Designing an antibody Fv against an ester cyclase

The target is an ester cyclase from Katanobacteria, or possibly one domain of it: MEPEKLKGIIRSYIEAINKNDPRALDGFFAPNLRTHTLPTGYPRGTEGLKTLISTYQKAFTNFKLKVDDIITEGDTVVVLWSATGKHTDDFMGARATGSALSIAGCSVYKISRDGKITDHWNFINQLDVLKQLGVDVEELQRMPAFA

The starting antibody Fv is: VH: EVQLQESGPSLVKPSQTLSLTCSVTGDSQTSDYLSWIRKFPGNKLEYMGYIDHNETTGYHPSLKSRISITRDTSKNQYYLQLNSVTTEDTATYYCASDSLYVWGAGTTVTVSS VL: DIVLTQSPATLSVTPGDSVSLSCRASQSGGFFAHWYQQKSHESPRLLIKYDKTLNSGIPSRFSGSGSGTDFTLSINSVETEDFGMYFCQQYFAGLYTFGGGTKLEIK

Modelled complex:
Amino acid sequence: MEPEKLKGIIRSYIEAINKNDPRALDGFFAPNLRTHTLPTGYPRGTEGLKTLISTYQKAFTNFKLKVDDIITEGDTVVVLWSATGKHTDDFMGARATGSALSIAGCSVYKISRDGKITDHWNFINQLDVLKQLGVDVEELQRMPAFA
Amino acid sequence: EVQLQESGPSLVKPSQTLSLTCSVTGDSQTSDYLSWIRKFPGNKLEYMGYIDHNETTGYHPSLKSRISITRDTSKNQYYLQLNSVTTEDTATYYCASDSLYVWGAGTTVTVSS
Amino acid sequence: DIVLTQSPATLSVTPGDSVSLSCRASQSGGFFAHWYQQKSHESPRLLIKYDKTLNSGIPSRFSGSGSGTDFTLSINSVETEDFGMYFCQQYFAGLYTFGGGTKLEIK
């Protein structure tokens, strides 16, 4: 598949995320979607990814992803993105702070020949998120989070 | 649109094996687990387990020693086998696709002498 | 591992009333409540996913919310077709767990 078509599929997927409606993501995924970076305890596959996205959208009002760059190699698409929102509900144990969130991250996709996402990785600096929300980083360093 | 239909016996004797079939028809657009759920008399629902596209299974811990979920891709059918049944297994049995978005009509199984 | 407690067990109302159905999780970590309706002689029907997202074809008189371990399904102006069983559900630790249900019945 041509690089511009691969990029177009992922831009459409990111636009669908920004609709703040899990149903808008239907049709983007292959059967048995592999999710490589979901935290322990999340559902498998598509439901797990929808759960992750919905967690951010519940915790942050006006949660928006912006595509900063897209790079392709073969069937792999890499997205550099930034995200903004306001912390208005619980997030990973942190009560709402009213703080603005401004973060950057990276997502990696593999795309099948019929244009469906088959694999998903997501990378974000979680410590930076917690710092922006006022969580004591020194307290986190004493936890067994690196196990 | 995906349609699911359960079939099998309505009466099974204690200590026997309960065997049910889920037949899937229509256009499938979903990345799917096929799940089995049952509803007891008194309206309690229990998730029994799933089988995915790669035939990986996961079972409720209380059933793990007695349950088997399998599939036949050429017939687009899924099978539930529950061994050594007792009257406590009397229930309406459903298959459901995906993250429980689509449910079959259900089939009622009574376990009785 | 997780228990979902629904209250009330039975709710008797007149068509046109507005109602709220409660679901409480025994511990955190299930993320969201999902809600199903089951009418007499029918299979369960998905109403709401992720606390508040209406499934396709579900009337807007249904709504959902959640905070911590407490989740609510609301029906604004109950219609006669709404009577039946309502179940909440969470995914937790590899299992889909259902609440005990609330029966919505005509007064």

Antibody residues carry H: or L: for the heavy or light chain, numbered sequentially along each, and unprefixed residues belong to the target. All structures and binding outcomes here come from computation, not measurement.

The site includes a helix running through Glu47, Lys50, Thr51, Ser54, Thr55 and Lys58, the loop from Gly41 to Arg44, and Pro22, Arg23 and Asn32. The light chain makes most of the starting contacts. Salt bridges join H:Asp52 to Arg44, L:Lys49 to Glu47 and L:Asp51 to Lys58. Each variant is compared with the parent sequence, the best design up to that point.

1. What does valine in place of H:His53, in CDR-H2, do? Predicted binding is improved. The histidine rests against Asn32, which the smaller valine only grazes, while L:Tyr50 gains contact with Glu47. These small differences do not clearly explain the gain. This variant becomes the parent sequence.

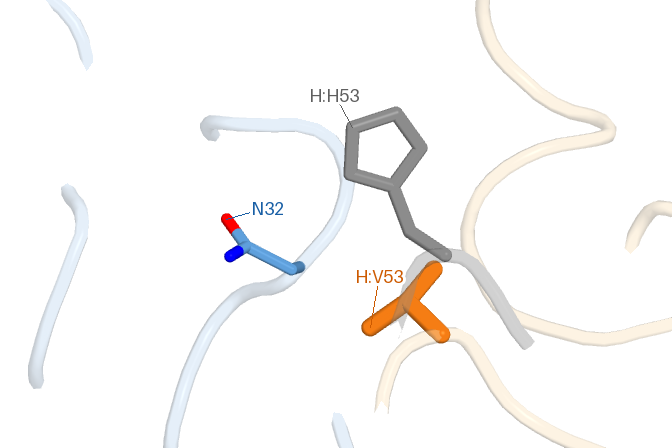
Valine in place of H:His53 near Asn32, with the old side chain gray, the new one orange and target residues blue. Only one of the repeated predictions is pictured each time, with dashes for its possible hydrogen bonds; the text goes by what most predictions agree on, which may be fewer bonds.

2. How does lysine fare in place of L:Tyr91, in CDR-L3? The modelled interaction gets much weaker. The tyrosine lies against Tyr42 and Pro43, and with lysine no reliable binding arrangement emerges. A charged group probably suits these two rings poorly.

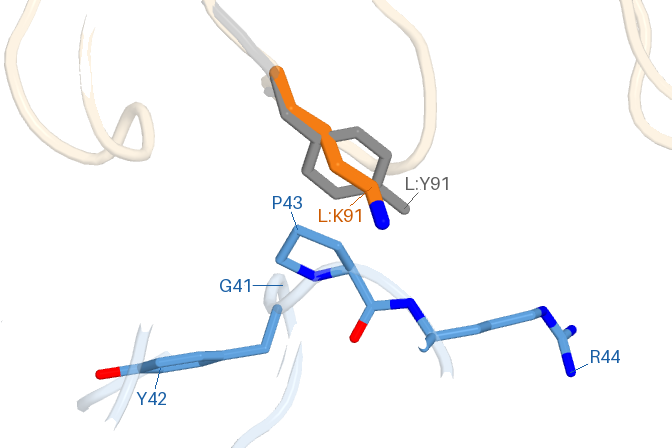
Lysine in place of L:Tyr91, overlaid on the parent's pose, with Gly41, Tyr42, Pro43 and Arg44.

3. What about serine in place of L:Phe31, in CDR-L1? Predicted binding is greatly reduced. Phenylalanine spans Tyr42 and Thr51, linking loop and helix. Small, polar serine presumably cannot cover that surface, and the antibody's placement becomes uncertain.

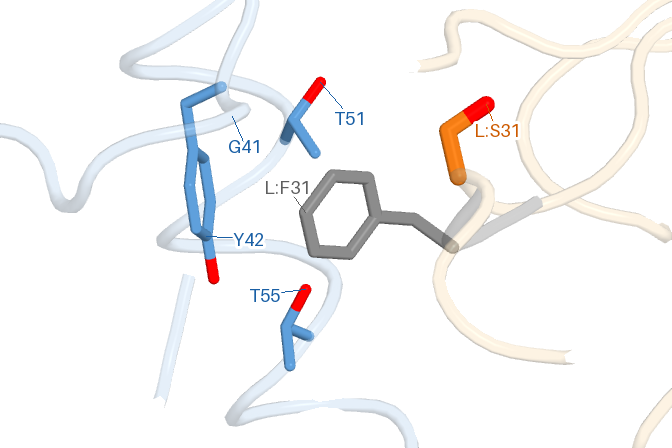
Serine in place of L:Phe31, overlaid on the parent's pose, with Gly41, Tyr42, Thr51 and Thr55.

4. What follows from glutamate in place of H:Asp32, in CDR-H1, with glutamine in place of L:Tyr91? Predicted binding falls sharply, leaving no dependable model of the complex. The aspartate hydrogen-bonds to the backbone of Asn32, a geometry that longer glutamate may miss. Glutamine offers Tyr42 and Pro43 a polar amide instead of a ring. Either substitution could be responsible.

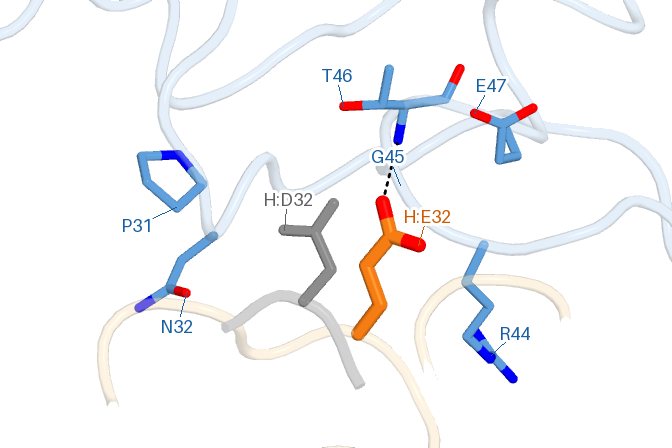
Glutamate in place of H:Asp32, with Pro31, Asn32 and Arg44 through Glu47.

5. And isoleucine in place of H:Asp32, with glutamine in place of L:Phe31? The modelled interaction is far weaker, and its geometry is unresolved. Isoleucine's side chain cannot hydrogen-bond to Asn32, and glutamine removes the ring lying on Tyr42 and Thr51. The serine variant suggests that losing this ring could be enough.

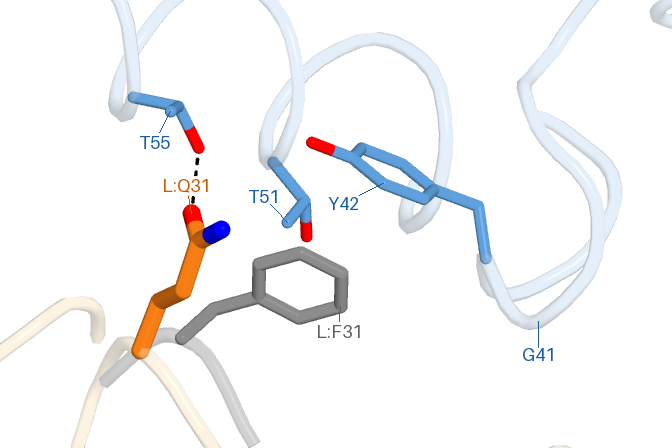
Glutamine in place of L:Phe31, with Gly41, Tyr42, Thr51 and Thr55.

6. How does CDR-L2 respond to aspartate in place of L:Tyr50 and leucine in place of L:Asn55? Predicted binding is greatly reduced, with no trustworthy placement. The tyrosine touches Pro22, Glu47 and Lys50 and hydrogen-bonds to Glu47, whereas the asparagine only brushes Arg23. Aspartate, shorter and liable to repel Glu47, is the likelier cause, though the pairing prevents certainty.

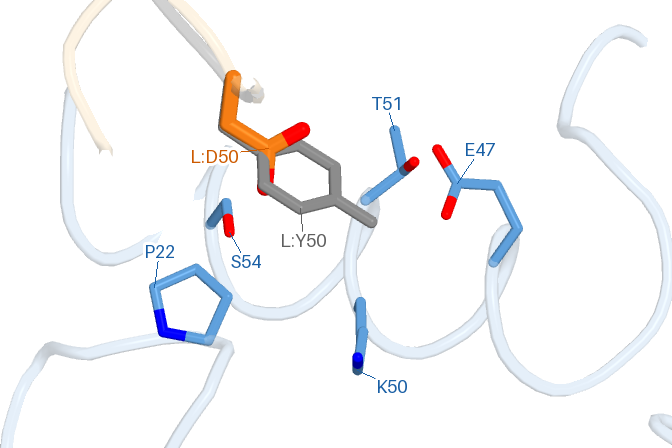
Aspartate in place of L:Tyr50, overlaid on the parent's pose, with Pro22, Glu47, Lys50, Thr51 and Ser54.

7. What happens with tryptophan in place of L:Phe32, in CDR-L1? The modelled interaction gets much weaker. Phenylalanine sits against the helix at Thr51, Ser54, Thr55 and Lys58. The tryptophan variant finds no convincing fit, perhaps because its double ring needs more room.

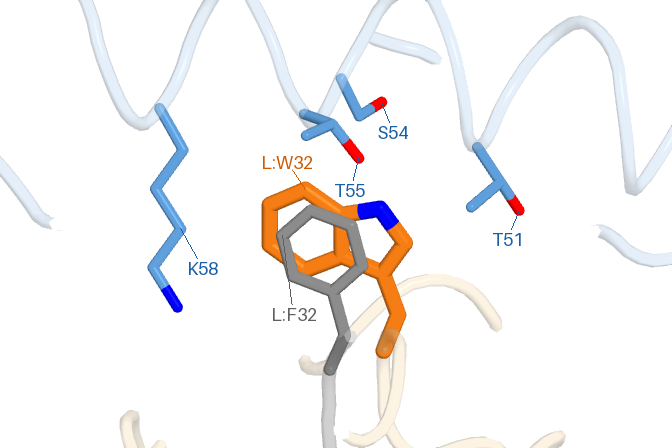
Tryptophan in place of L:Phe32, with Thr51, Ser54, Thr55 and Lys58.

8. What of isoleucine in place of H:Ser28, in CDR-H1, with glutamine in place of L:Leu54, in CDR-L2? Predicted binding drops steeply, and the complex cannot be modelled reliably. The serine has no lasting target contact and the leucine only skims Arg23, so the contacts do not explain this loss.

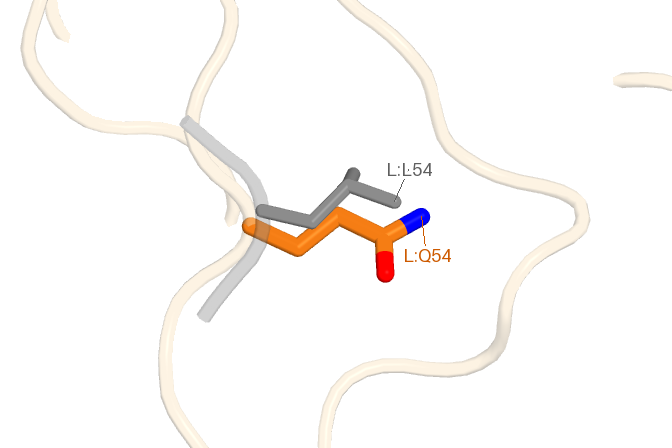
Glutamine in place of L:Leu54, with no target residue near enough to be drawn.

9. How does tyrosine do in place of L:Phe32? Predicted binding is greatly reduced. Only a hydroxyl is added to the ring facing Thr51, Ser54, Thr55 and Lys58, yet the arrangement becomes uncertain. Together with the tryptophan variant, this suggests little space for anything larger than phenylalanine.

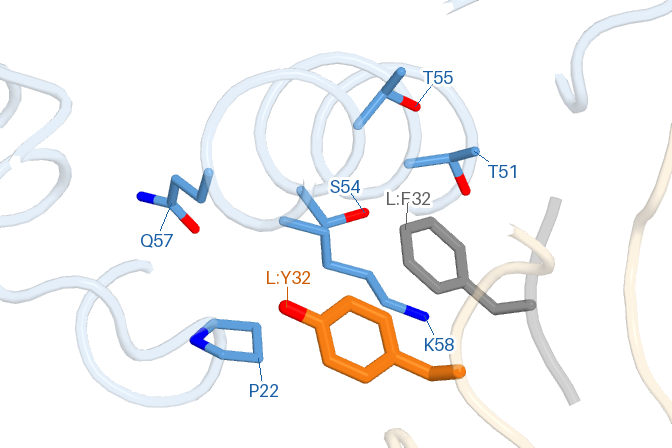
Tyrosine in place of L:Phe32, with Pro22, Thr51, Ser54, Thr55, Gln57 and Lys58.

10. What does arginine in place of L:Thr53, in CDR-L2, bring? The modelled interaction becomes far weaker, with no settled orientation. Compact threonine nestles against Pro22 and Arg23. Arginine may crowd this spot and set its positive charge against that of Arg23.

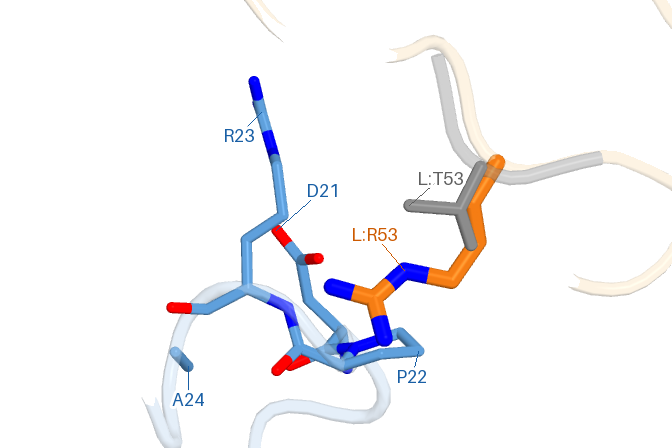
Arginine in place of L:Thr53, overlaid on the parent's pose, with Asp21, Pro22, Arg23 and Ala24.

11. What if phenylalanine stands in place of both H:Ser99, in CDR-H3, and L:Tyr50? Predicted binding is greatly reduced, and no credible complex results. Both original residues touch Glu47. One substitution adds bulk beside its carboxylate, and the other removes the hydroxyl that hydrogen-bonds to it. Their effects cannot be separated.

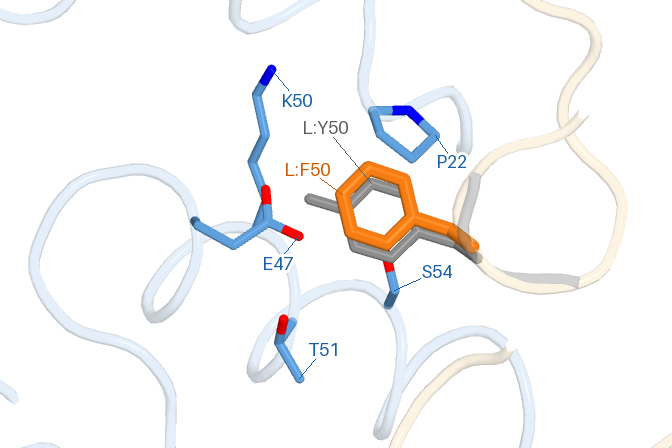
Phenylalanine in place of L:Tyr50, overlaid on the parent's pose, with Pro22, Glu47, Lys50, Thr51 and Ser54.

12. How about asparagine in place of H:Ser99, with leucine in place of L:Tyr91? The modelled interaction weakens greatly, and the placement is unreliable. Asparagine may be too large for serine's spot against Glu47. Leucine keeps a nonpolar surface for Tyr42 and Pro43 but changes its shape. This variant alone cannot say which matters.

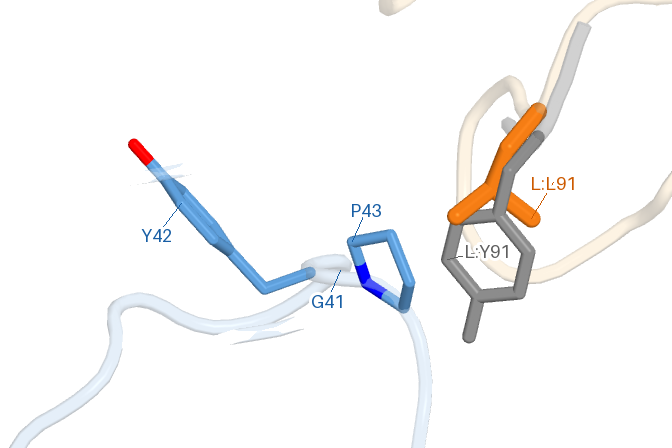
Leucine in place of L:Tyr91, with Gly41, Tyr42 and Pro43.

13. What comes of proline in place of L:Phe32, with leucine in place of L:Tyr91? Predicted binding is improved. Proline only lightly touches Ser54, Thr55 and Lys58, and leucine retains Pro43 but loses Tyr42. The antibody shifts, however: L:Ser28 now lies against Asp90 and hydrogen-bonds to it, and L:Gly29 forms a backbone-to-backbone hydrogen bond with Met92. The smaller side chains may let CDR-L1 reach this additional target loop, though neither can take sole credit. Both enter the parent sequence.

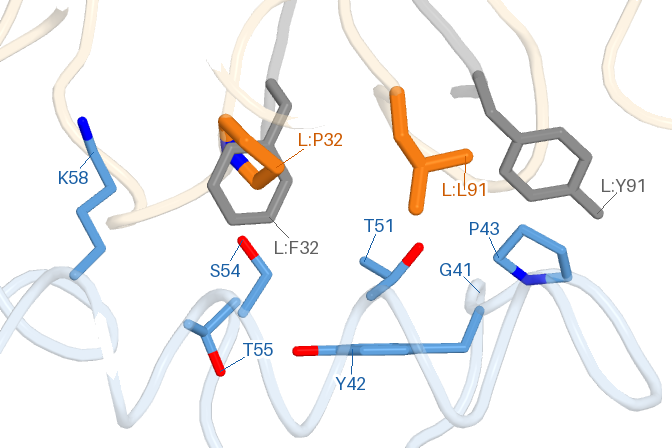
Proline in place of L:Phe32 and leucine in place of L:Tyr91, with Gly41, Tyr42, Pro43, Thr51, Ser54, Thr55 and Lys58.

14. What is the effect of glycine in place of L:Phe92 and phenylalanine in place of L:Gly94, both in CDR-L3? The modelled interaction gets stronger. Neither new residue holds a steady target contact, and the old glycine's faint touch on Gly41 disappears. Instead L:Leu91 gains Tyr42 and L:Leu95 gains Pro43, while L:Tyr50 loses some packing against Glu47. The benefit is probably indirect, through the shape of CDR-L3. Both substitutions are carried forward.

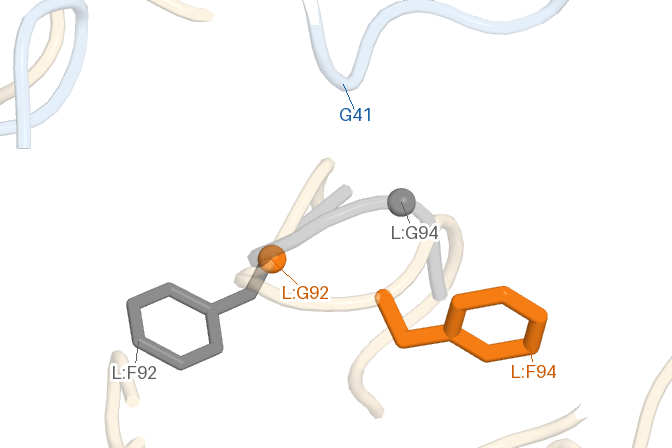
Glycine in place of L:Phe92 and phenylalanine in place of L:Gly94, with Gly41.

15. How does asparagine fare in place of both H:Ser31, in CDR-H1, and H:Ser99? Predicted binding is greatly reduced, leaving the arrangement in doubt. H:Ser31 only grazes Asn32, while H:Ser99 sits against Glu47. H:Asn99 appears in both this variant and variant 12, which suggests crowding near Glu47, but it is never tested alone.

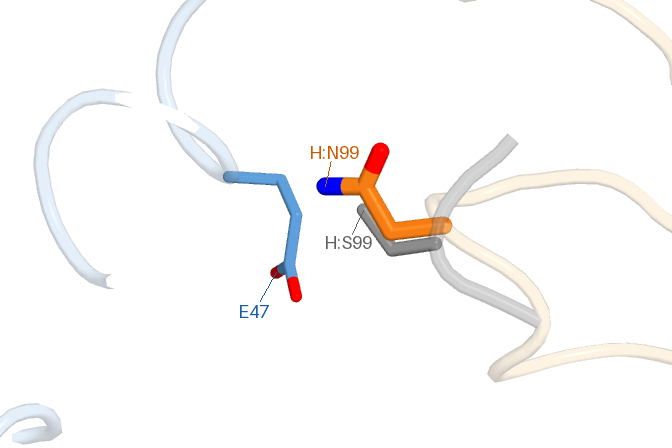
Asparagine in place of H:Ser99, overlaid on the parent's pose, with Glu47.

Variant 14 is the best overall, carrying H:Val53, L:Pro32, L:Leu91, L:Gly92 and L:Phe94. Its predicted binding is greatly improved over the start, and its interface is modelled with confidence.

Its sequence is: VH: EVQLQESGPSLVKPSQTLSLTCSVTGDSQTSDYLSWIRKFPGNKLEYMGYIDVNETTGYHPSLKSRISITRDTSKNQYYLQLNSVTTEDTATYYCASDSLYVWGAGTTVTVSS VL: DIVLTQSPATLSVTPGDSVSLSCRASQSGGFPAHWYQQKSHESPRLLIKYDKTLNSGIPSRFSGSGSGTDFTLSINSVETEDFGMYFCQQLGAFLYTFGGGTKLEIK

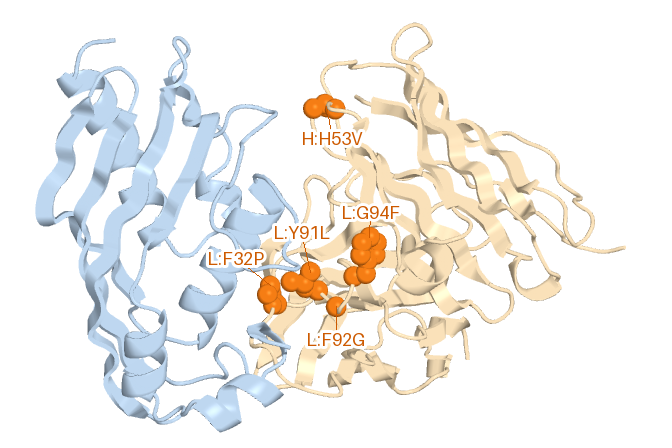
The whole final complex, with the target pale blue, the antibody pale orange and side chains that differ from the start as orange spheres.

What does this target want from a binder? The predictions favor nonpolar cover for Tyr42 and Pro43: an aromatic ring at L:Phe31, which also reaches Thr51 and Thr55, supported by L:Leu91, L:Leu95 and L:Tyr96. Around Glu47, the best model has a positive partner in L:Lys49, a hydrogen-bonding ring in L:Tyr50 and a small neighbor in H:Ser99. H:Asp52 and L:Asp51 supply negative charges for Arg44 and Lys58, and H:Tyr33 also hydrogen-bonds to Arg44.

The predictions also favor compact L:Thr53 beside Arg23, and L:Pro32 paired with L:Leu91. In that arrangement, CDR-L1 hydrogen-bonds to Asp90 and Met92, and framework residues L:Ser67 and L:Gly68 reach Asp89. They disfavor rings larger than phenylalanine at L:32, serine at L:31, lysine at L:91 and arginine at L:53. Replacing L:Tyr50 or H:Asp32, or enlarging H:Ser99, also looks risky, although the evidence there comes only from paired substitutions.